The target was an ArsR family transcriptional regulator from Haloferacales.

Target sequence: MSNPTTAQSDIGESLGHTLKDPAQSGILSVLIREAGYELNPSRICKQAGLDLETFYENIDELEESGLVQYTYIVGNGPVYEVDRSNLSSAIEALA

Starting nanobody, numbered sequentially: EVQLVESGGGLVQPGGSLRLSCTASGMKFRNRAAGWYRQAPGNQRELAATIGPNGDINYADSVKGRFTISRDKNTVYLQMNSLKPEDTAVYYCHLKLYYDAYTSIHYWGQGTQVTVSS

In silico complex, binder last:
Amino acid sequence: MSNPTTAQSDIGESLGHTLKDPAQSGILSVLIREAGYELNPSRICKQAGLDLETFYENIDELEESGLVQYTYIVGNGPVYEVDRSNLSSAIEALA
Amino acid sequence: EVQLVESGGGLVQPGGSLRLSCTASGMKFRNRAAGWYRQAPGNQRELAATIGPNGDINYADSVKGRFTISRDKNTVYLQMNSLKPEDTAVYYCHLKLYYDAYTSIHYWGQGTQVTVSS
């Protein structure tokens, strides 16, 4: 039981870390709250109260954990969204 | 603060090879627009090779087929083969962070000298 449960809880540990980090939790909150809009770095930074360097440092970790994904739009740059499946899995792992 | 540090420049004979590296501190290269520009004495800085956030690669015509850009999480590379005297220049690492359609932040290294001379 321990190994499969531990492997499946990795995304839960990532979410736990994110929730303790003010910048990462702020970004995640914006992505959830504003789902359906094109969320580029400018909009996220304004909504989360972050400068651009802090945003990019923290978005890297969110992308690596699998909680957040992006699409690059020519002329508009990257737009970000929550990976809904991975977020649901992470919430279940924390429960 | 983000700092870019180039290495791998030097003196090489025509036909030789060099591999440039650029390491970023305070920031990662993955999924970012990055590249190599060069400036010969008396000339303006010009694009040599770029790699986009989605991995799209572009080369100046003068280096296509001889130079190869690549990157990993923390480093961007320029493999330079079949070097010519015309490739002599200071090579600068470049990182671009998109903000919106009109605004980006650009970071430049201090440059590494490449000299191709017999």
């Amino acid at each position: 039981m321990s190994n499969p449960t531990t492997a499946q809880s990795d995304i839960g540990e990532s979410l736990g870390h994110t929730l303790k980090d003010p910048a990462q939790s702020g970004i995640l909150s914006v992505l959830i709250r504003e789902a359906g809009y094109e969320l580029n770095p400018s909009r996220i930074c304004k909504q989360a109260g972050l400068d651009l360097e802090t945003f990019y440092e923290n978005i890297d970790e969110l992308e690596e954990s699998g909680l957040v994904q992006y699409t690059y739009i020519v002329g508009n740059g990257p737009v970000y969204e929550v990976d809904r499946s991975n977020l649901s899995s992470a919430i279940e792992a924390l429960a | 603060e983000v700092q870019l540090v180039e290495s791998g420049g030097g003196l090489v004979q025509p036909g030789g090879s060099l591999r440039l590296s650029c390491t970023a501190s305070g920031m990662k290269f993955r999924n970012r627009a990055a590249g190599w520009y060069r400036q010969a004495p008396g000339n303006q800085r010009e694009l040599a090779a770029t790699i986009g956030p989605n991995g799209d690669i572009n080369y100046a015509d003068s280096v296509k087929g001889r130079f190869t850009i690549s990157r990993d999480k923390n480093t961007v590379y320029l493999q330079m083969n079949s070097l010519k005297p015309e490739d002599t220049a200071v090579y600068y690492c470049h990182l671009k962070l998109y903000y919106d359609a009109y605004t980006s932040i650009h970071y430049w290294g201090q440059g590494t000298q490449v000299t191709v001379s017999s």

All structures and outcomes here were computed predictions, not laboratory measurements.

## Round 1

P53Q and Y99M were introduced together. The binder's Pro53 (CDR2) had rested against target Tyr72, while its Tyr99 (CDR3) had contacted target Pro41, Ser42 and Leu52. Predicted affinity fell below that of the starting design, which remained the incumbent. Gln53 reached target Tyr70, Pro78 and Tyr80 instead, and Met99 kept a backbone hydrogen bond to Ser42 but less packing. Either change could have been responsible.

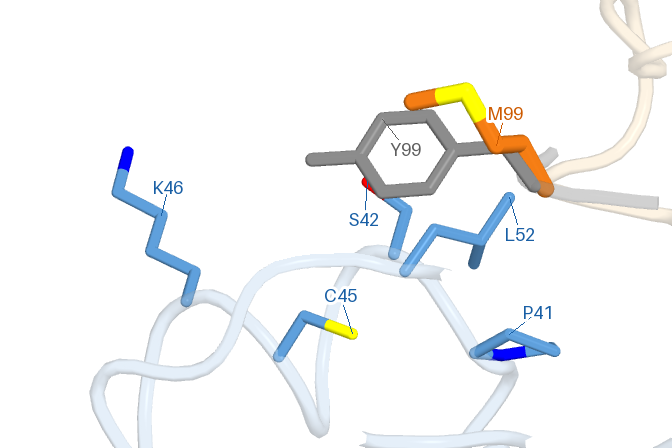
Y99M near target Pro41, Ser42 and Leu52, with the old side chain gray, the new one orange and target residues blue. Each close-up shows one of several predicted models, with close polar atoms joined by dashes; the description keeps to bonds found in a majority of the models.

## Round 2

Y99I, A101G and Y107I all altered CDR3. Besides Tyr99's contacts, Ala101 had grazed target Gly75 and Asn76, and Tyr107 had hydrogen-bonded to target Glu53. Predicted binding dropped sharply, and the substitutions were discarded. No reliable binding mode emerged, so the cause could not be located.

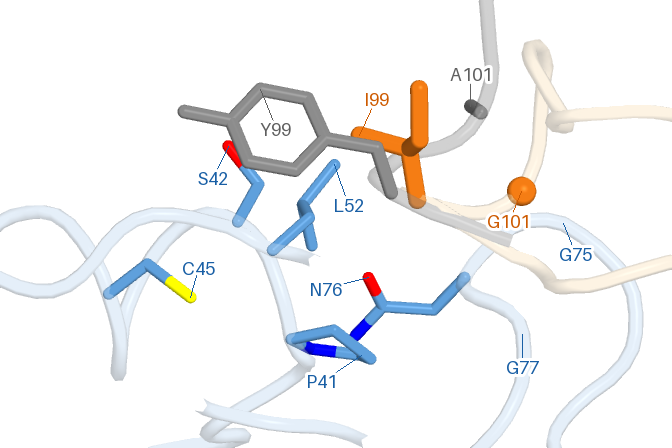
Y99I and A101G near target Ser42, Leu52, Gly75 and Asn76.

## Round 3

H106D replaced a CDR3 histidine that had no stable target contact. The target was predicted to find this variant a tighter partner, and it became the incumbent. Asp106 made no stable contact either, but the binder's Ala101 settled against target Gly75 and formed a backbone hydrogen bond with Asn76, while some polar contacts elsewhere lapsed. The benefit was probably indirect, perhaps through loop shape.

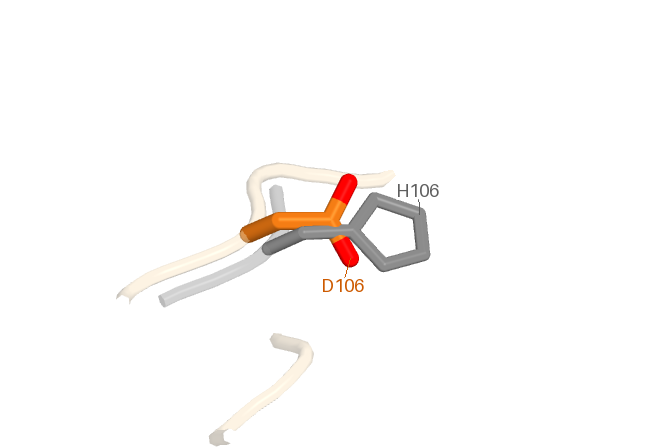
H106D, with no target residue close enough to draw.

## Round 4

R32Y, Y98F and A101V were combined. In CDR1, Arg32 had engaged target Tyr56 and formed a salt bridge with Asp60. Tyr98 had touched target Tyr56 and Pro78, and Ala101 had met Gly75 and Asn76. This form was predicted to grip far less tightly and was rejected. The binder shifted, Tyr32 found no stable partner, and Val101 lost the backbone bond, although Phe98 packed more widely. Losing a charge pair may have contributed.

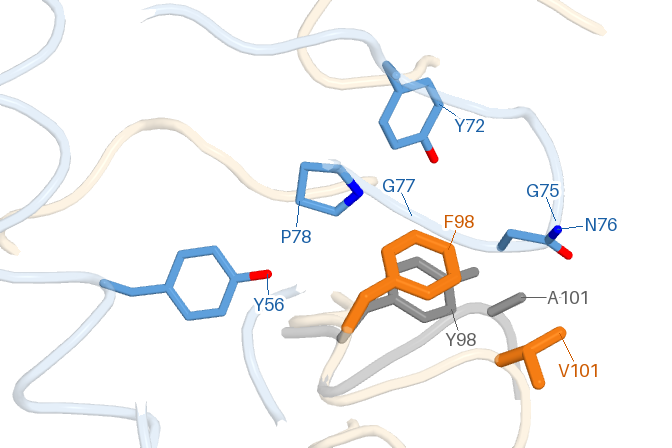
Y98F and A101V near target Tyr56, Tyr72, Asn76 and Pro78.

## Round 5

Y99E and Y107D replaced the tyrosines that had met target Ser42 and Leu52, and target Glu53, respectively. The variant looked like a much worse binder in the prediction and was dropped. Glu99 lost packing against Ser42, and Asp107 put a negative charge beside Glu53. Repulsion and lost aromatic surface were both plausible causes.

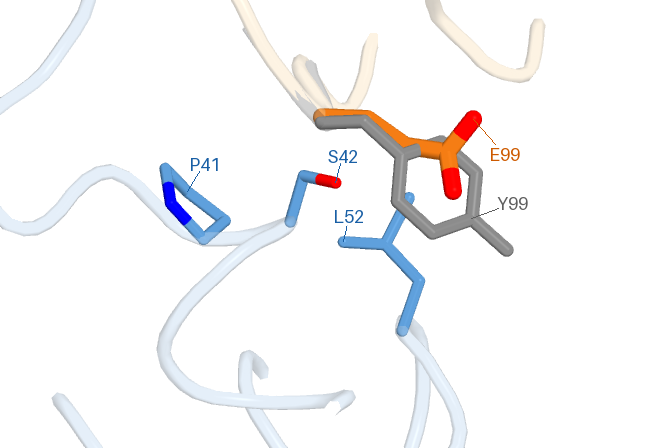
Y99E near target Pro41, Ser42 and Leu52.

## Round 6

Y99L alone replaced the ring lying against target Ser42 and Leu52. Predicted affinity stood far below the incumbent's, and the substitution was not kept. Leu99 preserved the same contacts, which left the penalty largely unexplained, although the binder's Lys28 lost its salt bridge to target Glu64.

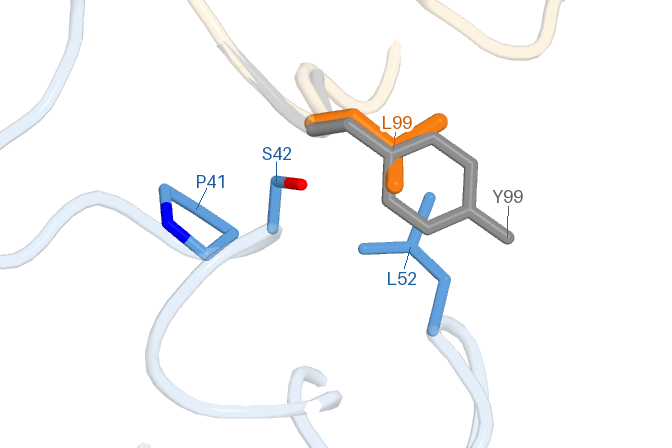
Y99L near target Pro41, Ser42 and Leu52.

## Round 7

Y99H put a smaller, more polar ring beside target Ser42 and Leu52. Computed binding went down steeply, so tyrosine stayed. His99 retained both partners, while the binder's Tyr107 lost packing against target Glu53. Tyrosine's larger ring may have seated the loop better in this background.

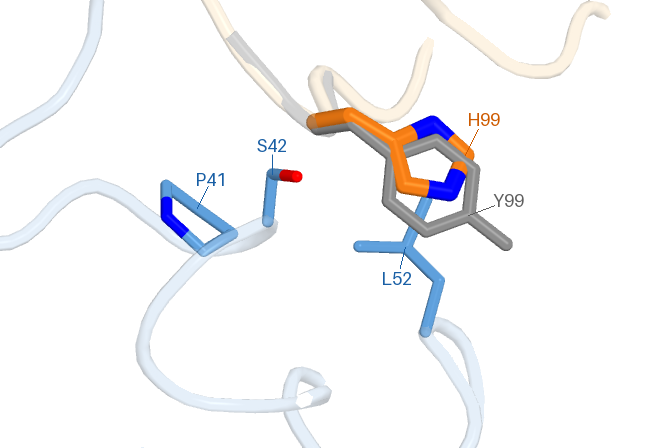
Y99H near target Pro41, Ser42 and Leu52.

## Round 8

R30N, R32V and A101H were tested together. The arginines had formed salt bridges with target Glu64 and Asp60, respectively, and Ala101 had lain against Gly75 and Asn76. The target was predicted to find this a much looser partner, and the incumbent stood. Asn30 hydrogen-bonded to Asp60, Val32 touched only target Tyr56, and His101 kept a bond to Asn76 but lost its packing. Removing positive charge opposite an acidic surface was a likely contributor.

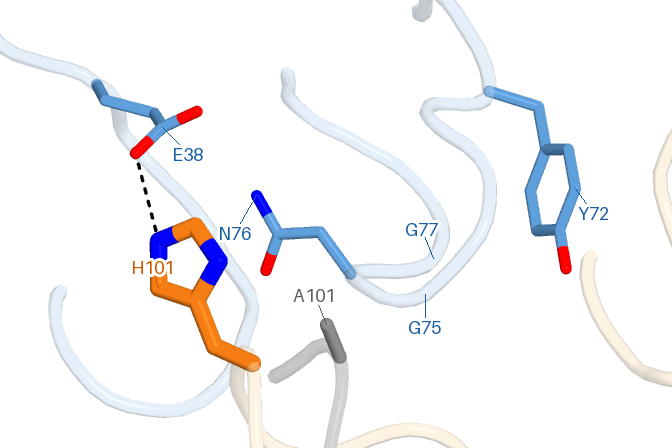
A101H near target Gly75, Asn76 and Gly77.

## Round 9

N31V, R32H and A101Y came next. Asn31 had contacted target Glu63 and Tyr70, Arg32 had engaged Tyr56 and Asp60, and Ala101 had met Gly75 and Asn76. The modelled grip was far weaker, and none was retained. Val31 lost stable contact and His32 turned to Tyr70, while Tyr101 spread across target Tyr72 and Val74 through Gly77. That extra packing apparently could not offset the rearrangement of CDR1.

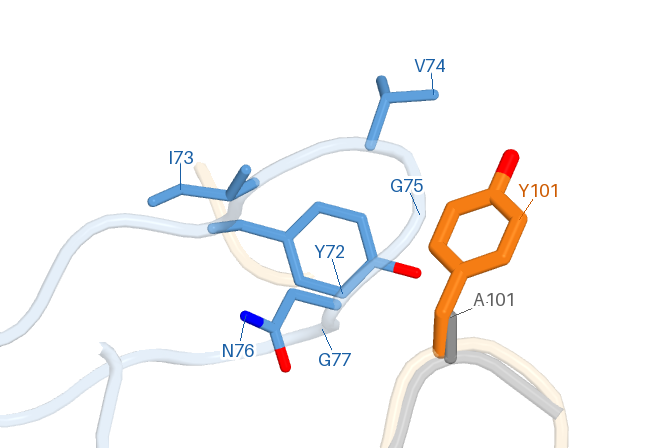
A101Y near target Tyr72, Val74, Gly75 and Asn76.

## Round 10

L97V shortened a CDR3 side chain that had leaned on target Tyr56. The variant looked like a far worse binder computationally and was set aside. Val97 still touched Tyr56, so the contacts gave no clear explanation. Its shorter, beta-branched side chain may have fitted less snugly.

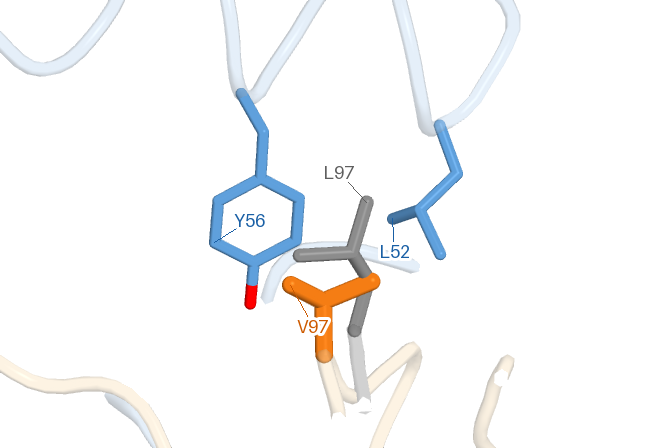
L97V near target Leu52 and Tyr56.

## Round 11

Y107F removed the hydroxyl from a ring that had both touched and hydrogen-bonded to target Glu53. Predicted affinity stood about level with that of the incumbent, which was retained. Phe107 kept the packing, and the binder's Val2 gained a backbone hydrogen bond to Glu53. The hydroxyl therefore seemed dispensable.

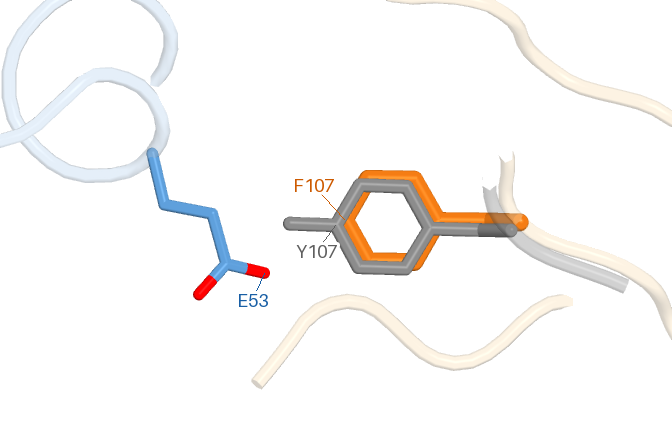
Y107F near target Glu53.

## Round 12

G26Y added a ring in CDR1, where glycine had only brushed target Glu57. Predicted binding stayed essentially unchanged, and the substitution was not adopted. Tyr26 lay against Glu57, but this probably peripheral contact seemed to add little.

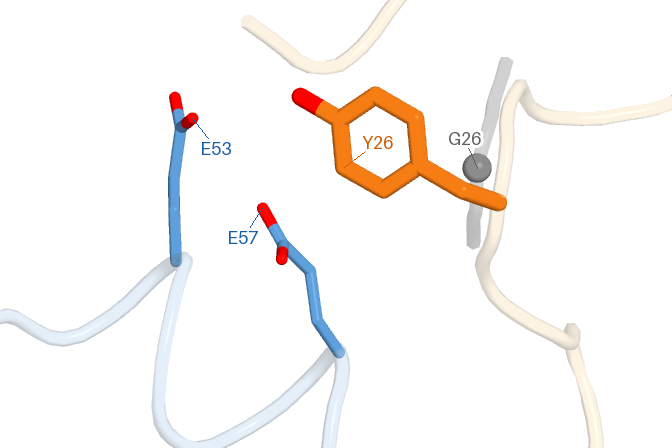
G26Y near target Glu53 and Glu57.

## Round 13

D100Y and I105L were paired in CDR3. Asp100 had lightly touched target Asn40, Ser42 and Asn76 through Pro78, and Ile105 had contacted Leu52. The target was predicted to find this a far looser partner, so both were discarded. Tyr100 rested against Asn40 and Leu105 still met Leu52, leaving the loss unexplained.

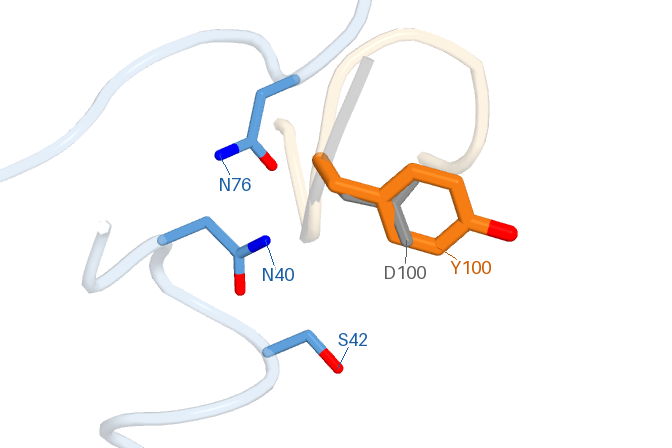
D100Y near target Asn40, Ser42 and Asn76.

## Round 14

P53I and Y99F were combined. Pro53 had contacted target Tyr72 and, through its backbone, Tyr70, while Tyr99 had met Ser42 and Leu52. This form was predicted to grip less tightly and was rejected. Ile53 added packing with target Tyr70 and Pro78, and Phe99 with Cys45, but the binder's Asn54 left Tyr72. Losing proline's rigidity or tyrosine's hydroxyl may have outweighed the gains.

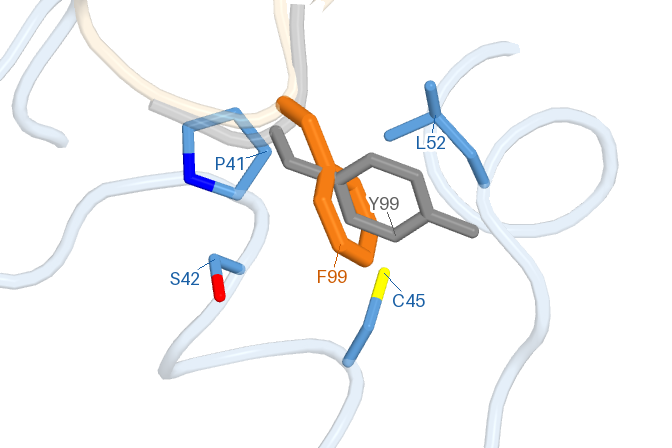
Y99F near target Ser42, Cys45 and Leu52.

## Round 15

A33G, D56V and Y99L were introduced together. The binder's Ala33 (CDR1) and Asp56 (CDR2) had no stable target contacts, while Tyr99 had met target Ser42 and Leu52. The variant looked like a better binder in the prediction and became the incumbent. Gly33 and Val56 also lacked stable contacts, and Leu99 kept tyrosine's partners. Because Y99L alone had fared badly, the gain presumably depended on one or both of the other substitutions, perhaps through loop shape or reduced negative charge.

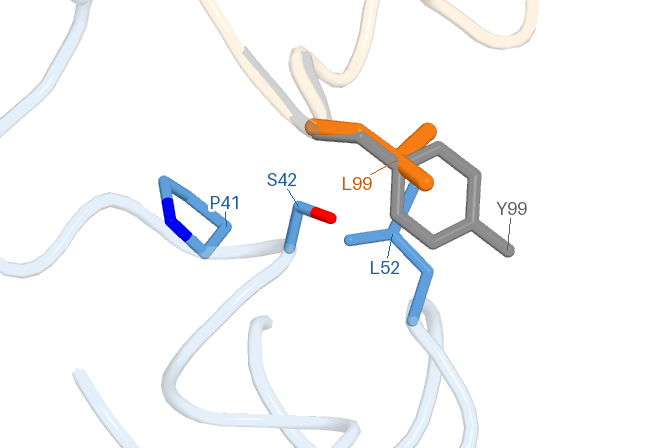
Y99L near target Pro41, Ser42 and Leu52.

## Round 16

K28G accompanied the reversion L99Y. Lys28 (CDR1) had touched target Asp60 and paired with Glu64, and Leu99 had contacted Ser42 and Leu52. Predicted affinity rose above the incumbent's, and both substitutions were carried forward. Gly28 only skimmed Asp60, the binder's Met27 gained contact with target Glu57, and Tyr99 kept leucine's partners. Round 6 suggested that restoring tyrosine helped, but neither change was isolated here.

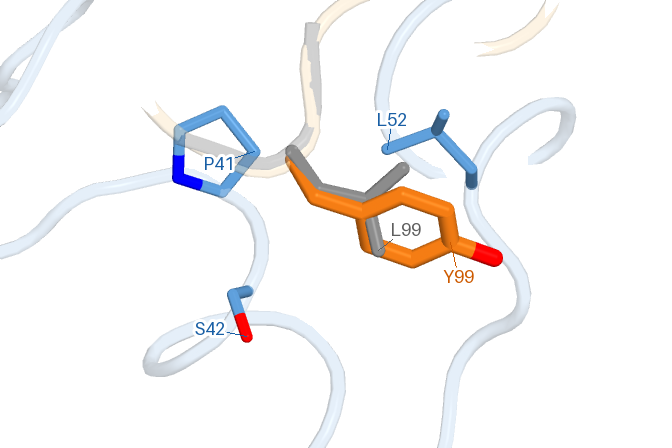
L99Y near target Pro41, Ser42 and Leu52.

## Round 17

N54M, L97F and D100L were applied together. Asn54 (CDR2) had touched target Tyr72, Leu97 had met target Leu52 and Tyr56, and Asp100 had contacted Asn40. Computed binding went down sharply, and the incumbent was kept. The complex could not be modelled with confidence. Crowding by Phe97 was conceivable but untested on its own.

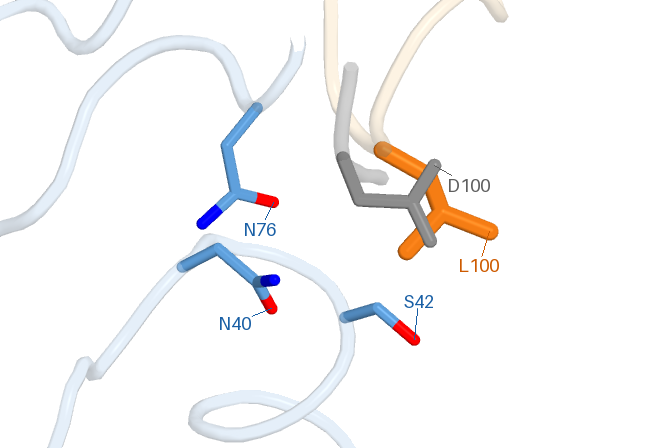
D100L near target Asn40, Ser42 and Asn76.

## Final design and target preferences

The best design came from round 16 and differed from the start by K28G, A33G, D56V and H106D. It was predicted to bind far better than the start, with a confidently modelled interface.

Final sequence: EVQLVESGGGLVQPGGSLRLSCTASGMGFRNRGAGWYRQAPGNQRELAATIGPNGVINYADSVKGRFTISRDKNTVYLQMNSLKPEDTAVYYCHLKLYYDAYTSIDYWGQGTQVTVSS

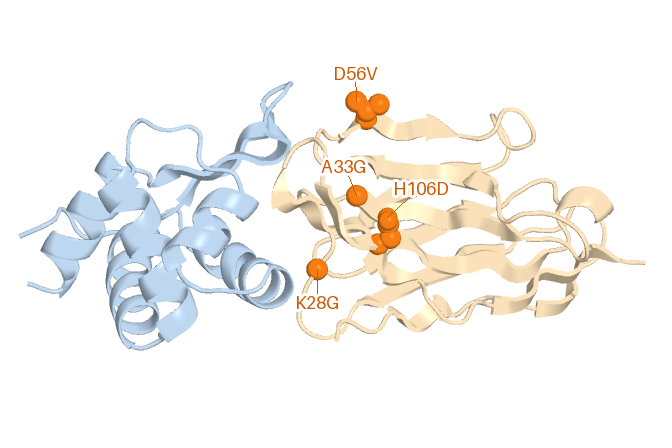
The final complex, with the target pale blue, the binder pale orange and side chains differing from the start as orange spheres.

The predictions favored a hydrophobic and aromatic CDR3, with Leu97 against target Leu52 and Tyr56, Tyr99 against Ser42 and Leu52, and tyrosine or phenylalanine at binder position 107 against target Glu53. The binder's Tyr98, Tyr99 and Ala101 supplied backbone hydrogen bonds to target Tyr56, Ser42 and Asn76, respectively. The target's acidic Asp60, Glu63 and Glu64 were met by binder Arg32, Asn31 and framework Lys73, whereas the Lys28 salt bridge was dispensable. Binder Pro53 and Asn54 covered target Tyr72.

The predictions disfavored shortening Leu97 to valine and, in most backgrounds, replacing Tyr99. From combined substitutions only, they also argued against replacing Arg32, Pro53, Asp100 or Ala101, or placing an acid beside target Glu53. Extra contacts alone did not ensure better predicted binding, and all retained substitutions ended with little or no target contact, suggesting that residues supporting the loops also mattered.